The target is a four helix bundle protein from Flavobacteriaceae.

Target sequence: MNAYQLPVYKKALEIFKISSAVSSYFSDNRHVIEMELSSVPAHNYAGRLVTESLQLAPGIAGVMTARTKELQLKRIEKIRKAAKRIKSNCRNIEITGIKETEFLDLLRREILHFEHLISDWIHQNQKN

Starting minibinder sequence: MTDKEKLEKRLKKLFKEEGVDDKTAAVIMHAVLKARERNPDATIDELVEMGKIAIKIARDIAAQ

Structure prediction before any mutation:
């Protein structure tokens, strides 16, 4: 089974799409890197949201290419930590006082689902 | 040449071969370099593969 067929990979793609939509609310023609380097907290958090979520699907593919089960589990844990950072960025963006929270609410729900899929994946890996 | 410099050179070559615009290339370079720092056991080949996947994802979003 390749990574592209895993439910967790498909969820990672959805998280990136939603993250991109949230970030575009703040973009006002700014490049994502400019936002992530900004001293304005809302821009910084929004830029980080994109770059952190962009890494999820490639990270999952990296689990599938890992040479040992030990390395696979180590990389899955790092993806779980990345999901926690994205969740933290969502909270930080919300604190900046934006009115449109529907995408943030959706993103949090998708991240929770992603975390469940990660836990299932870890359990399946440990049983082998 | 350091492992980081080797990775950057390979990614720049990839961006040229794939016709990736400079803004998208910068985002992907940044993301892959962060991934390298967080995954010191990742090989250059693995990180380049991450770059290829990131290009595909970024193109799919840009087409929206």
């Amino acid at each position: 089974m390749n990574a592209y067929q895993l439910p967790v990979y498909k969820k990672a793609l959805e998280i990136f799409k939603i993250s991109s939509a949230v970030s575009s609310y703040f973009s006002d023609n700014r490049h994502v890197i400019e936002m992530e380097l900004s001293s304005v907290p809302a821009h910084n958090y929004a830029g980080r949201l994109v770059t952190e979520s962009l890494q999820l699907a490639p990270g999952i593919a990296g689990v599938m290419t890992a040479r040992t089960k030990e390395l696979q589990l180590k990389r899955i844990e790092k993806i779980r930590k990345a999901a926690k950072r994205i969740k933290s960025n969502c909270r930080n963006i919300e604190i900046t006082g934006i009115k449109e929270t529907e995408f943030l609410d959706l993103l949090r729900r998708e991240i929770l689902h992603f975390e469940h899929l990660i836990s299932d994946w870890i359990h399946q890996n440990q049983k082998n | 040449m350091t492992d980081k410099e080797k990775l950057e050179k390979r990614l720049k070559k990839l961006f040229k071969e794939e016709g990736v615009d400079d803004k998208t290339a910068a985002v992907i370079m940044h993301a892959v370099l962060k991934a390298r720092e967080r995954n010191p056991d990742a090989t250059i080949d693995e990180l380049v593969e991450m770059g290829k996947i990131a290009i595909k994802i970024a193109r799919d979003i840009a087409a929206q």

All structures and binding outcomes described here are computed predictions, and none has been measured.

The first variant, I53K, is computed to be strongly unfavorable relative to the starting design, which serves as the baseline until a variant improves on it. I53, in the binder's third helix, rests against target P58, whereas the lysine variant cannot be placed on the target with confidence. A likely reason is that a charged side chain makes a poor partner for the nonpolar proline ring.

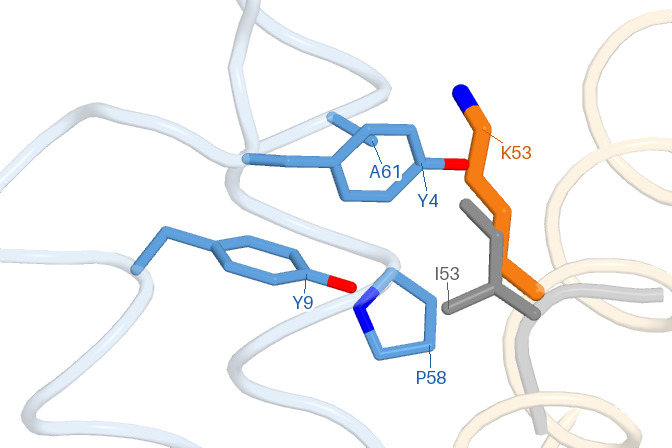
I53K near target Y4, Y9, P58 and A61, with the old side chain in gray, the new one in orange and target residues in blue. The close-ups each come from a single predicted structure, whose polar contacts are dashed; the discussion ignores those that don't recur across predictions.

A42D, in the loop between the binder's second and third helices, comes out behind in the prediction. The alanine only grazes target R75, and the aspartate only grazes target K78. The larger changes lie elsewhere: binder N39 gains contact with K78, but binder H30 loses target T51, and binder K34 loses its salt bridges to target E36 and E52. The added charge may shift how the second helix sits.

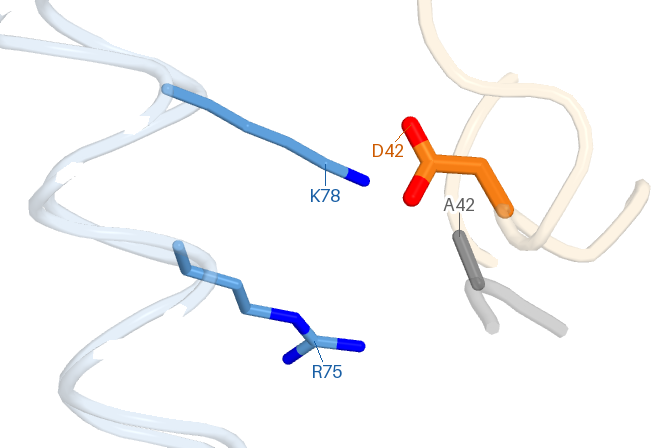
A42D with target R75 and K78.

P40Q, in the same loop, leaves predicted affinity about where it was. Proline and glutamine both make only marginal contact with target K78, so the new amide appears to find no useful partner. The baseline keeps P40.

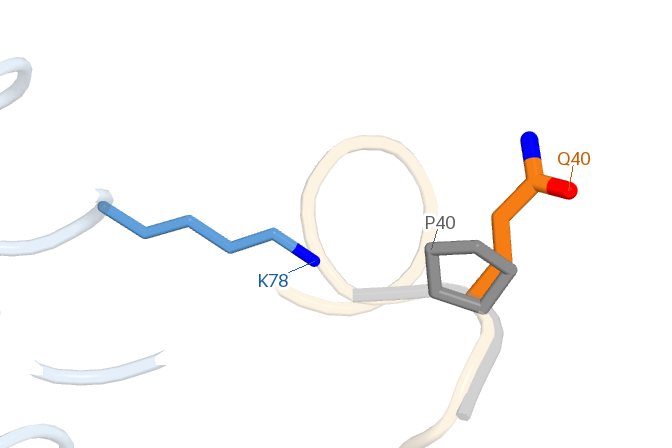
P40Q beside target K78.

With I53N, predicted affinity is lower. The model gives no reliable arrangement for this variant, so what replaces the contact with target P58 is unknown. Asparagine is uncharged and costs less than lysine did, but both results suggest that a polar group is a poor substitute for isoleucine here.

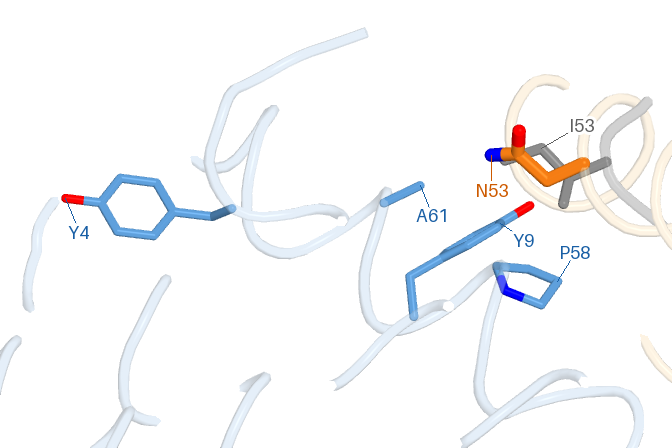
I53N with target Y4, Y9, P58 and A61.

R38I, in the binder's second helix, is computed to be roughly neutral and is not kept. The arginine forms a salt bridge with target E52 but also lies against the like-charged target R85. Isoleucine gives up both, retains the backbone hydrogen bond to target K78 and packs against that lysine. Losing an attraction along with a repulsion may explain the even result.

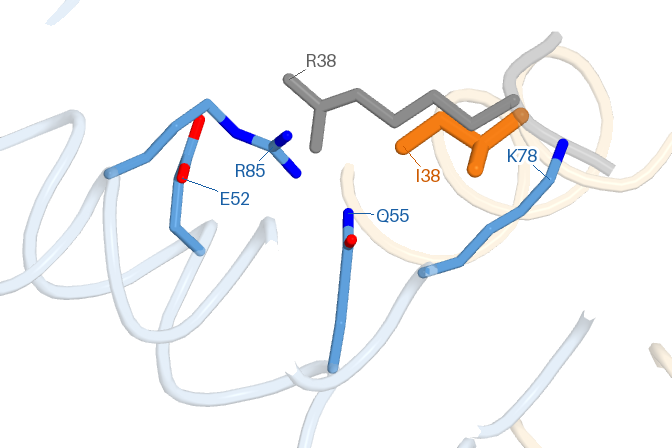
R38I among target E52, Q55, K78 and R85.

The calculation shows no real preference for K23S, also in the second helix, so the lysine stays. Both residues make a backbone hydrogen bond to target H31. Serine replaces the lysine's packing against that histidine with a further hydrogen bond, apparently an even trade.

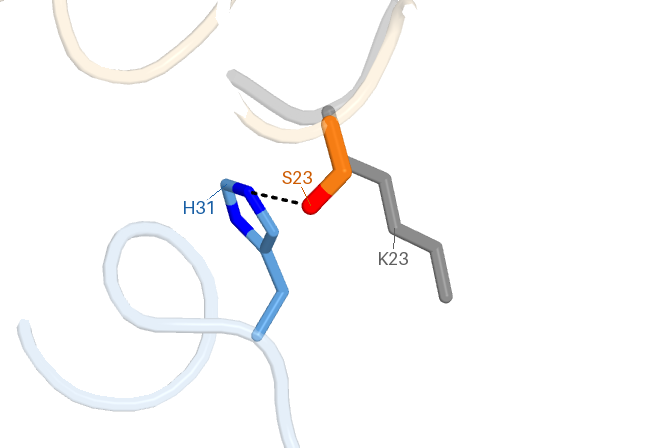
K23S next to target H31.

The loop mutation D41N is predicted to destabilize the complex. In the baseline, D41 sits against target L71, while the variant has no dependable modelled position. Since asparagine is nearly the same size as aspartate, the missing negative charge is a plausible cause, with target K74 and R75 nearby.

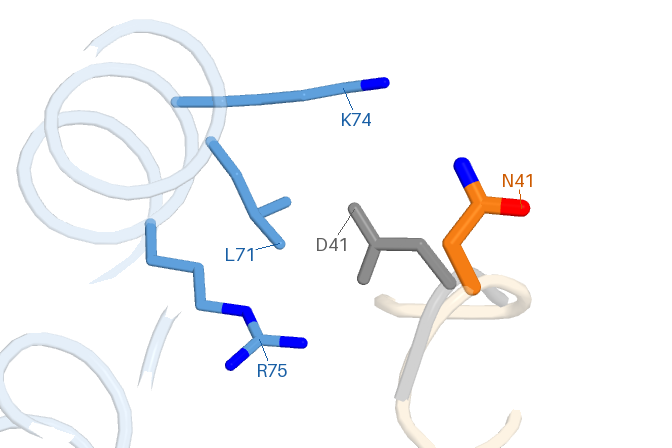
D41N laid onto the baseline's pose, with target L71, K74 and R75.

A54M, in the third helix, is strongly favored by the calculation. Alanine reaches only target L54, whereas methionine extends across target L54, Q55 and P58. The longer, flexible side chain probably fills space that a methyl group leaves open against the target helix. This variant becomes the baseline.

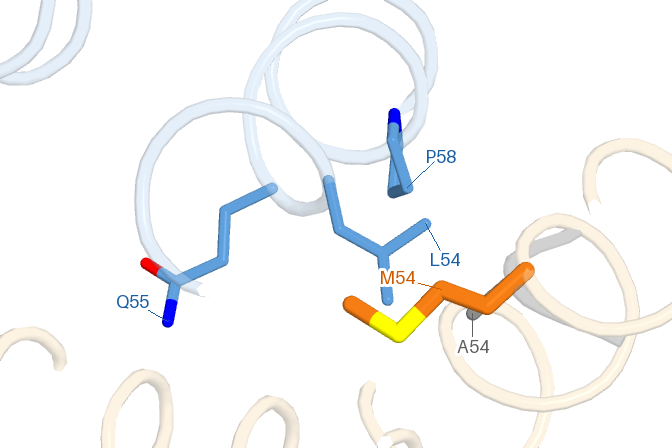
A54M with target L54, Q55 and P58.

A42Q + I57W comes out far behind that baseline in the prediction. In the loop, glutamine skims target R75 just as alanine did. In the third helix, I57 contacts target L13, F16 and L54; tryptophan keeps these, adds target Y9, A12 and A57, and hydrogen-bonds to Y9. The added contacts do not explain the loss, and this pair alone cannot show which mutation is responsible.

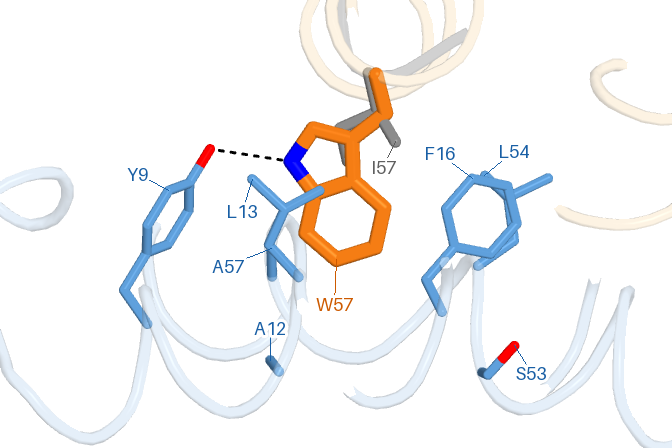
I57W from the paired variant, with target Y9, A12, L13, F16, L54 and A57.

Predicted affinity is much lower with A31Y, in the second helix. The alanine makes a backbone hydrogen bond to target Q55, while tyrosine instead presses against target T51 and L54. Binder E46 gains a hydrogen bond to target T65, but binder K23 loses its backbone hydrogen bond to target H31, and binder H30 loses both its hydrogen bond and its packing with target E36. The bulky ring seems to wedge this helix away from its partners.

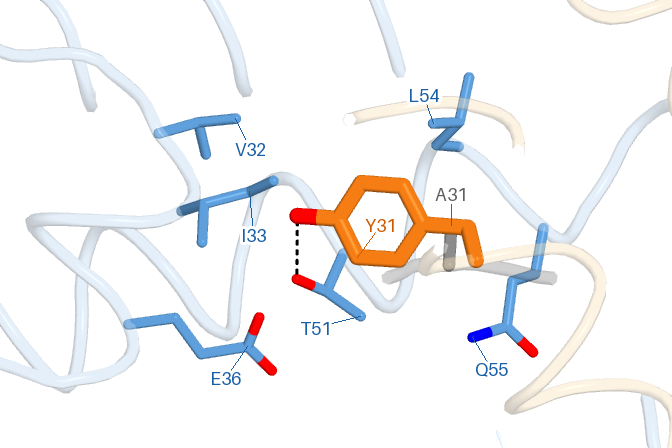
A31Y among target V32, I33, E36, T51, L54 and Q55.

A58L is predicted to stabilize the complex. The alanine, in the third helix, has no consistent contact with the target, but leucine reaches target F16. Covering more of that aromatic ring with an aliphatic side chain plausibly extends the hydrophobic patch formed by binder I57 and I61. A58L joins A54M in the baseline.

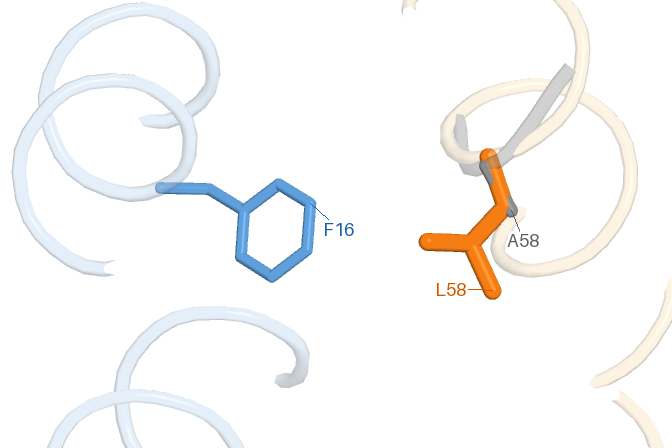
A58L beside target F16.

K23N makes little difference to predicted affinity and is not carried forward. Asparagine preserves both the backbone hydrogen bond and the packing with target H31, although binder V27 loses touch with target V32. Together with the serine result, this suggests that side-chain identity matters little at binder position 23.

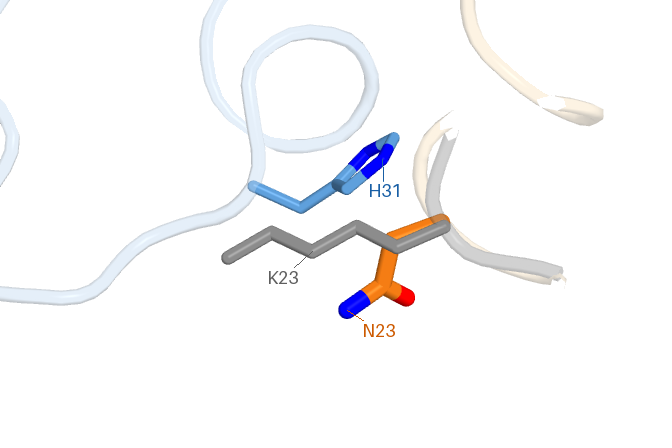
K23N with target H31.

M50V, in the third helix, comes out level with the baseline in the prediction. Valine lies against target P58 as methionine does, so the extra length of methionine appears unnecessary here. The baseline is unchanged.

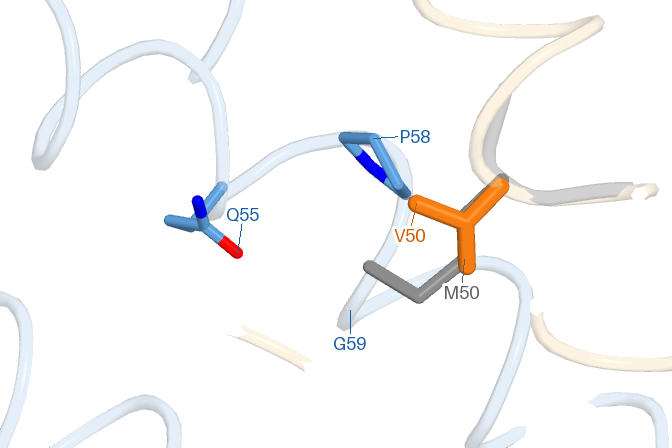
M50V near target Q55, P58 and G59.

N39W is neither favored nor disfavored by the calculation. This loop asparagine just brushes target K78, while tryptophan spreads over target G59, G62, R75, K78 and I79. The contacts do not show why so much extra surface brings no predicted gain, and the mutation is not kept.

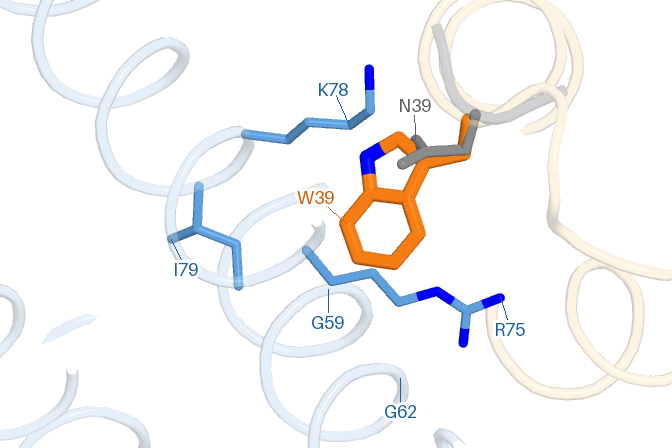
N39W with target G59, G62, R75, K78 and I79.

Predicted affinity is higher with M50G + I61L, both in the third helix. Glycine gives up most of the contact that methionine made with target P58. Leucine stays on target F16 but drops the isoleucine's contact with target K17. Elsewhere, binder D41 gains a backbone hydrogen bond to target R75, and binder A31 loses its own to target Q55. The binder may settle a little differently, but neither mutation can be credited separately. Both enter the baseline.

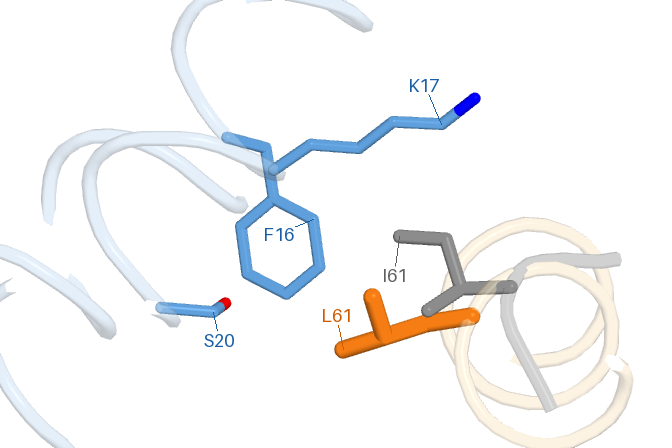
I61L with target F16, K17 and S20.

R38K + A42M has about the same predicted affinity as the new baseline and is not adopted. Lysine keeps the salt bridge to target E52 and the backbone hydrogen bond to target K78; it no longer packs against target R85 but remains near that positive charge. Methionine in the loop makes only glancing contact with target G62 and R75, little more than alanine did. Binder K34 loses its salt bridge to target E36, with no evident net cost.

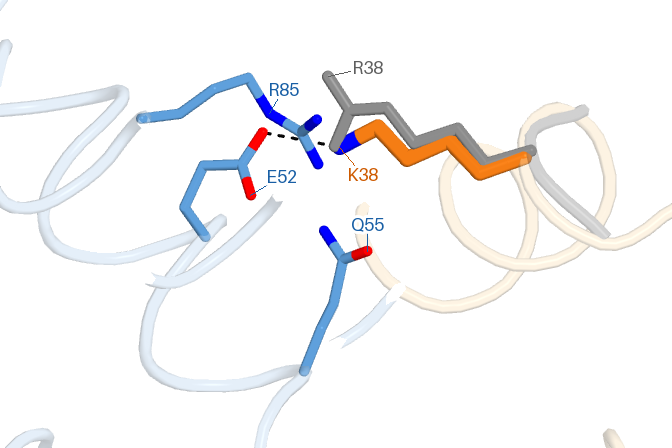
R38K among target E52, Q55 and R85.

A35T + M54D is computed to be about neutral, leaving the baseline as it is. In the second helix, threonine hydrogen-bonds to target Q55, which alanine scarcely reached. Aspartate at binder position 54 retains target L54 but loses the methionine's contacts with Q55 and P58, and binder K34 gains a salt bridge to target E52. The new polar interactions may offset the lost packing, though the two mutations cannot be judged apart.

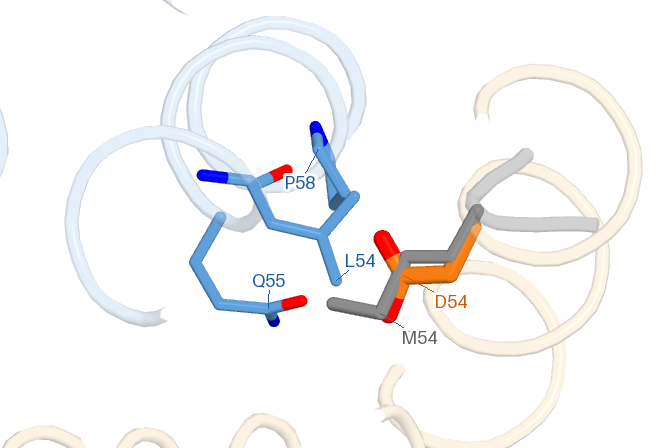
M54D with target L54, Q55 and P58.

I57W on its own is disfavored by the calculation. As before, tryptophan retains the isoleucine's contacts with target L13, F16 and L54 and hydrogen-bonds to target Y9, while packing against Y9 and target A12, L56 and A57. Binder R38 also gains a hydrogen bond to target Q55, and binder I53 and L61 reach target A57 and S20, respectively. These gains do not account for the outcome; the large ring may fit only with strain. The result implicates tryptophan in the earlier paired loss, although the baseline has since changed.

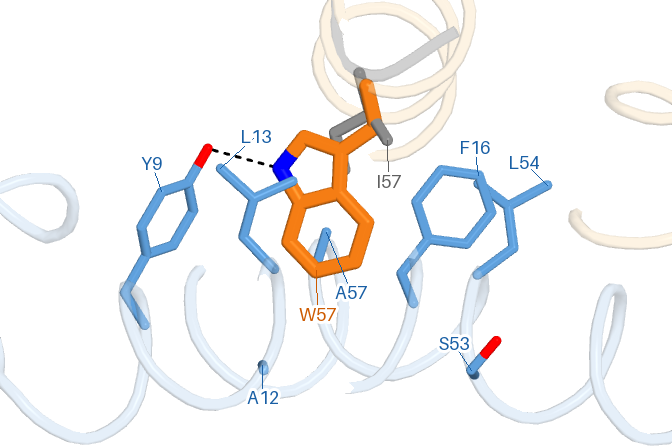
I57W as a single mutation, with target Y9, A12, L13, F16, L54 and A57.

The best design in the series is the starting sequence with M50G + A54M + A58L + I61L. It comes out far ahead of the start in the prediction, and its interface is modelled with confidence.

Final sequence: MTDKEKLEKRLKKLFKEEGVDDKTAAVIMHAVLKARERNPDATIDELVEGGKIMIKILRDLAAQ

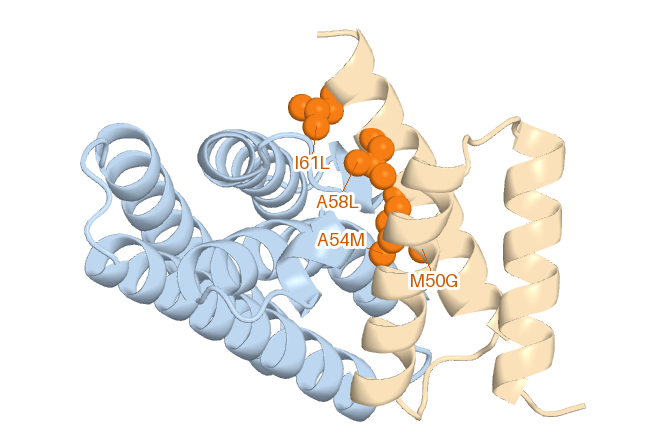
The whole final complex, with the target in pale blue, the binder in pale orange and the side chains that differ from the start as orange spheres.

Against this target, the predictions favor a third helix that presents medium-sized hydrophobic side chains. Binder I53 and M54 meet target P58, with M54 also spanning target L54 and Q55, while binder I57, L58 and L61 gather around target F16, with L13 and L54 alongside. The gains traceable to single mutations both come from lengthening an alanine on this face, to methionine at 54 and to leucine at 58. Methionine is not the only option at 54, since aspartate is tolerated together with T35. Position 50 can be small, and glycine there is favored in combination with L61.

Around that patch, the predictions favor keeping the polar complement to the target. In the final model, binder H30 and K34 engage target E36, binder R38 pairs with target E52, and binder V27 adds nonpolar contact with target V32. The acidic binder residues D41 and E46 pair with target R75, and D41 also with target K74, so an acid at 41 is worth retaining. Binder positions 23, 38, 39 and 40 accept the substitutions tried without a clear predicted benefit.

The calculations argue against lysine or asparagine at binder position 53, tyrosine in place of the small residue at 31, tryptophan at 57, asparagine at 41 and aspartate at 42. More contact is not enough in itself: every large aromatic side chain tried touches more of the target, and none raises predicted affinity.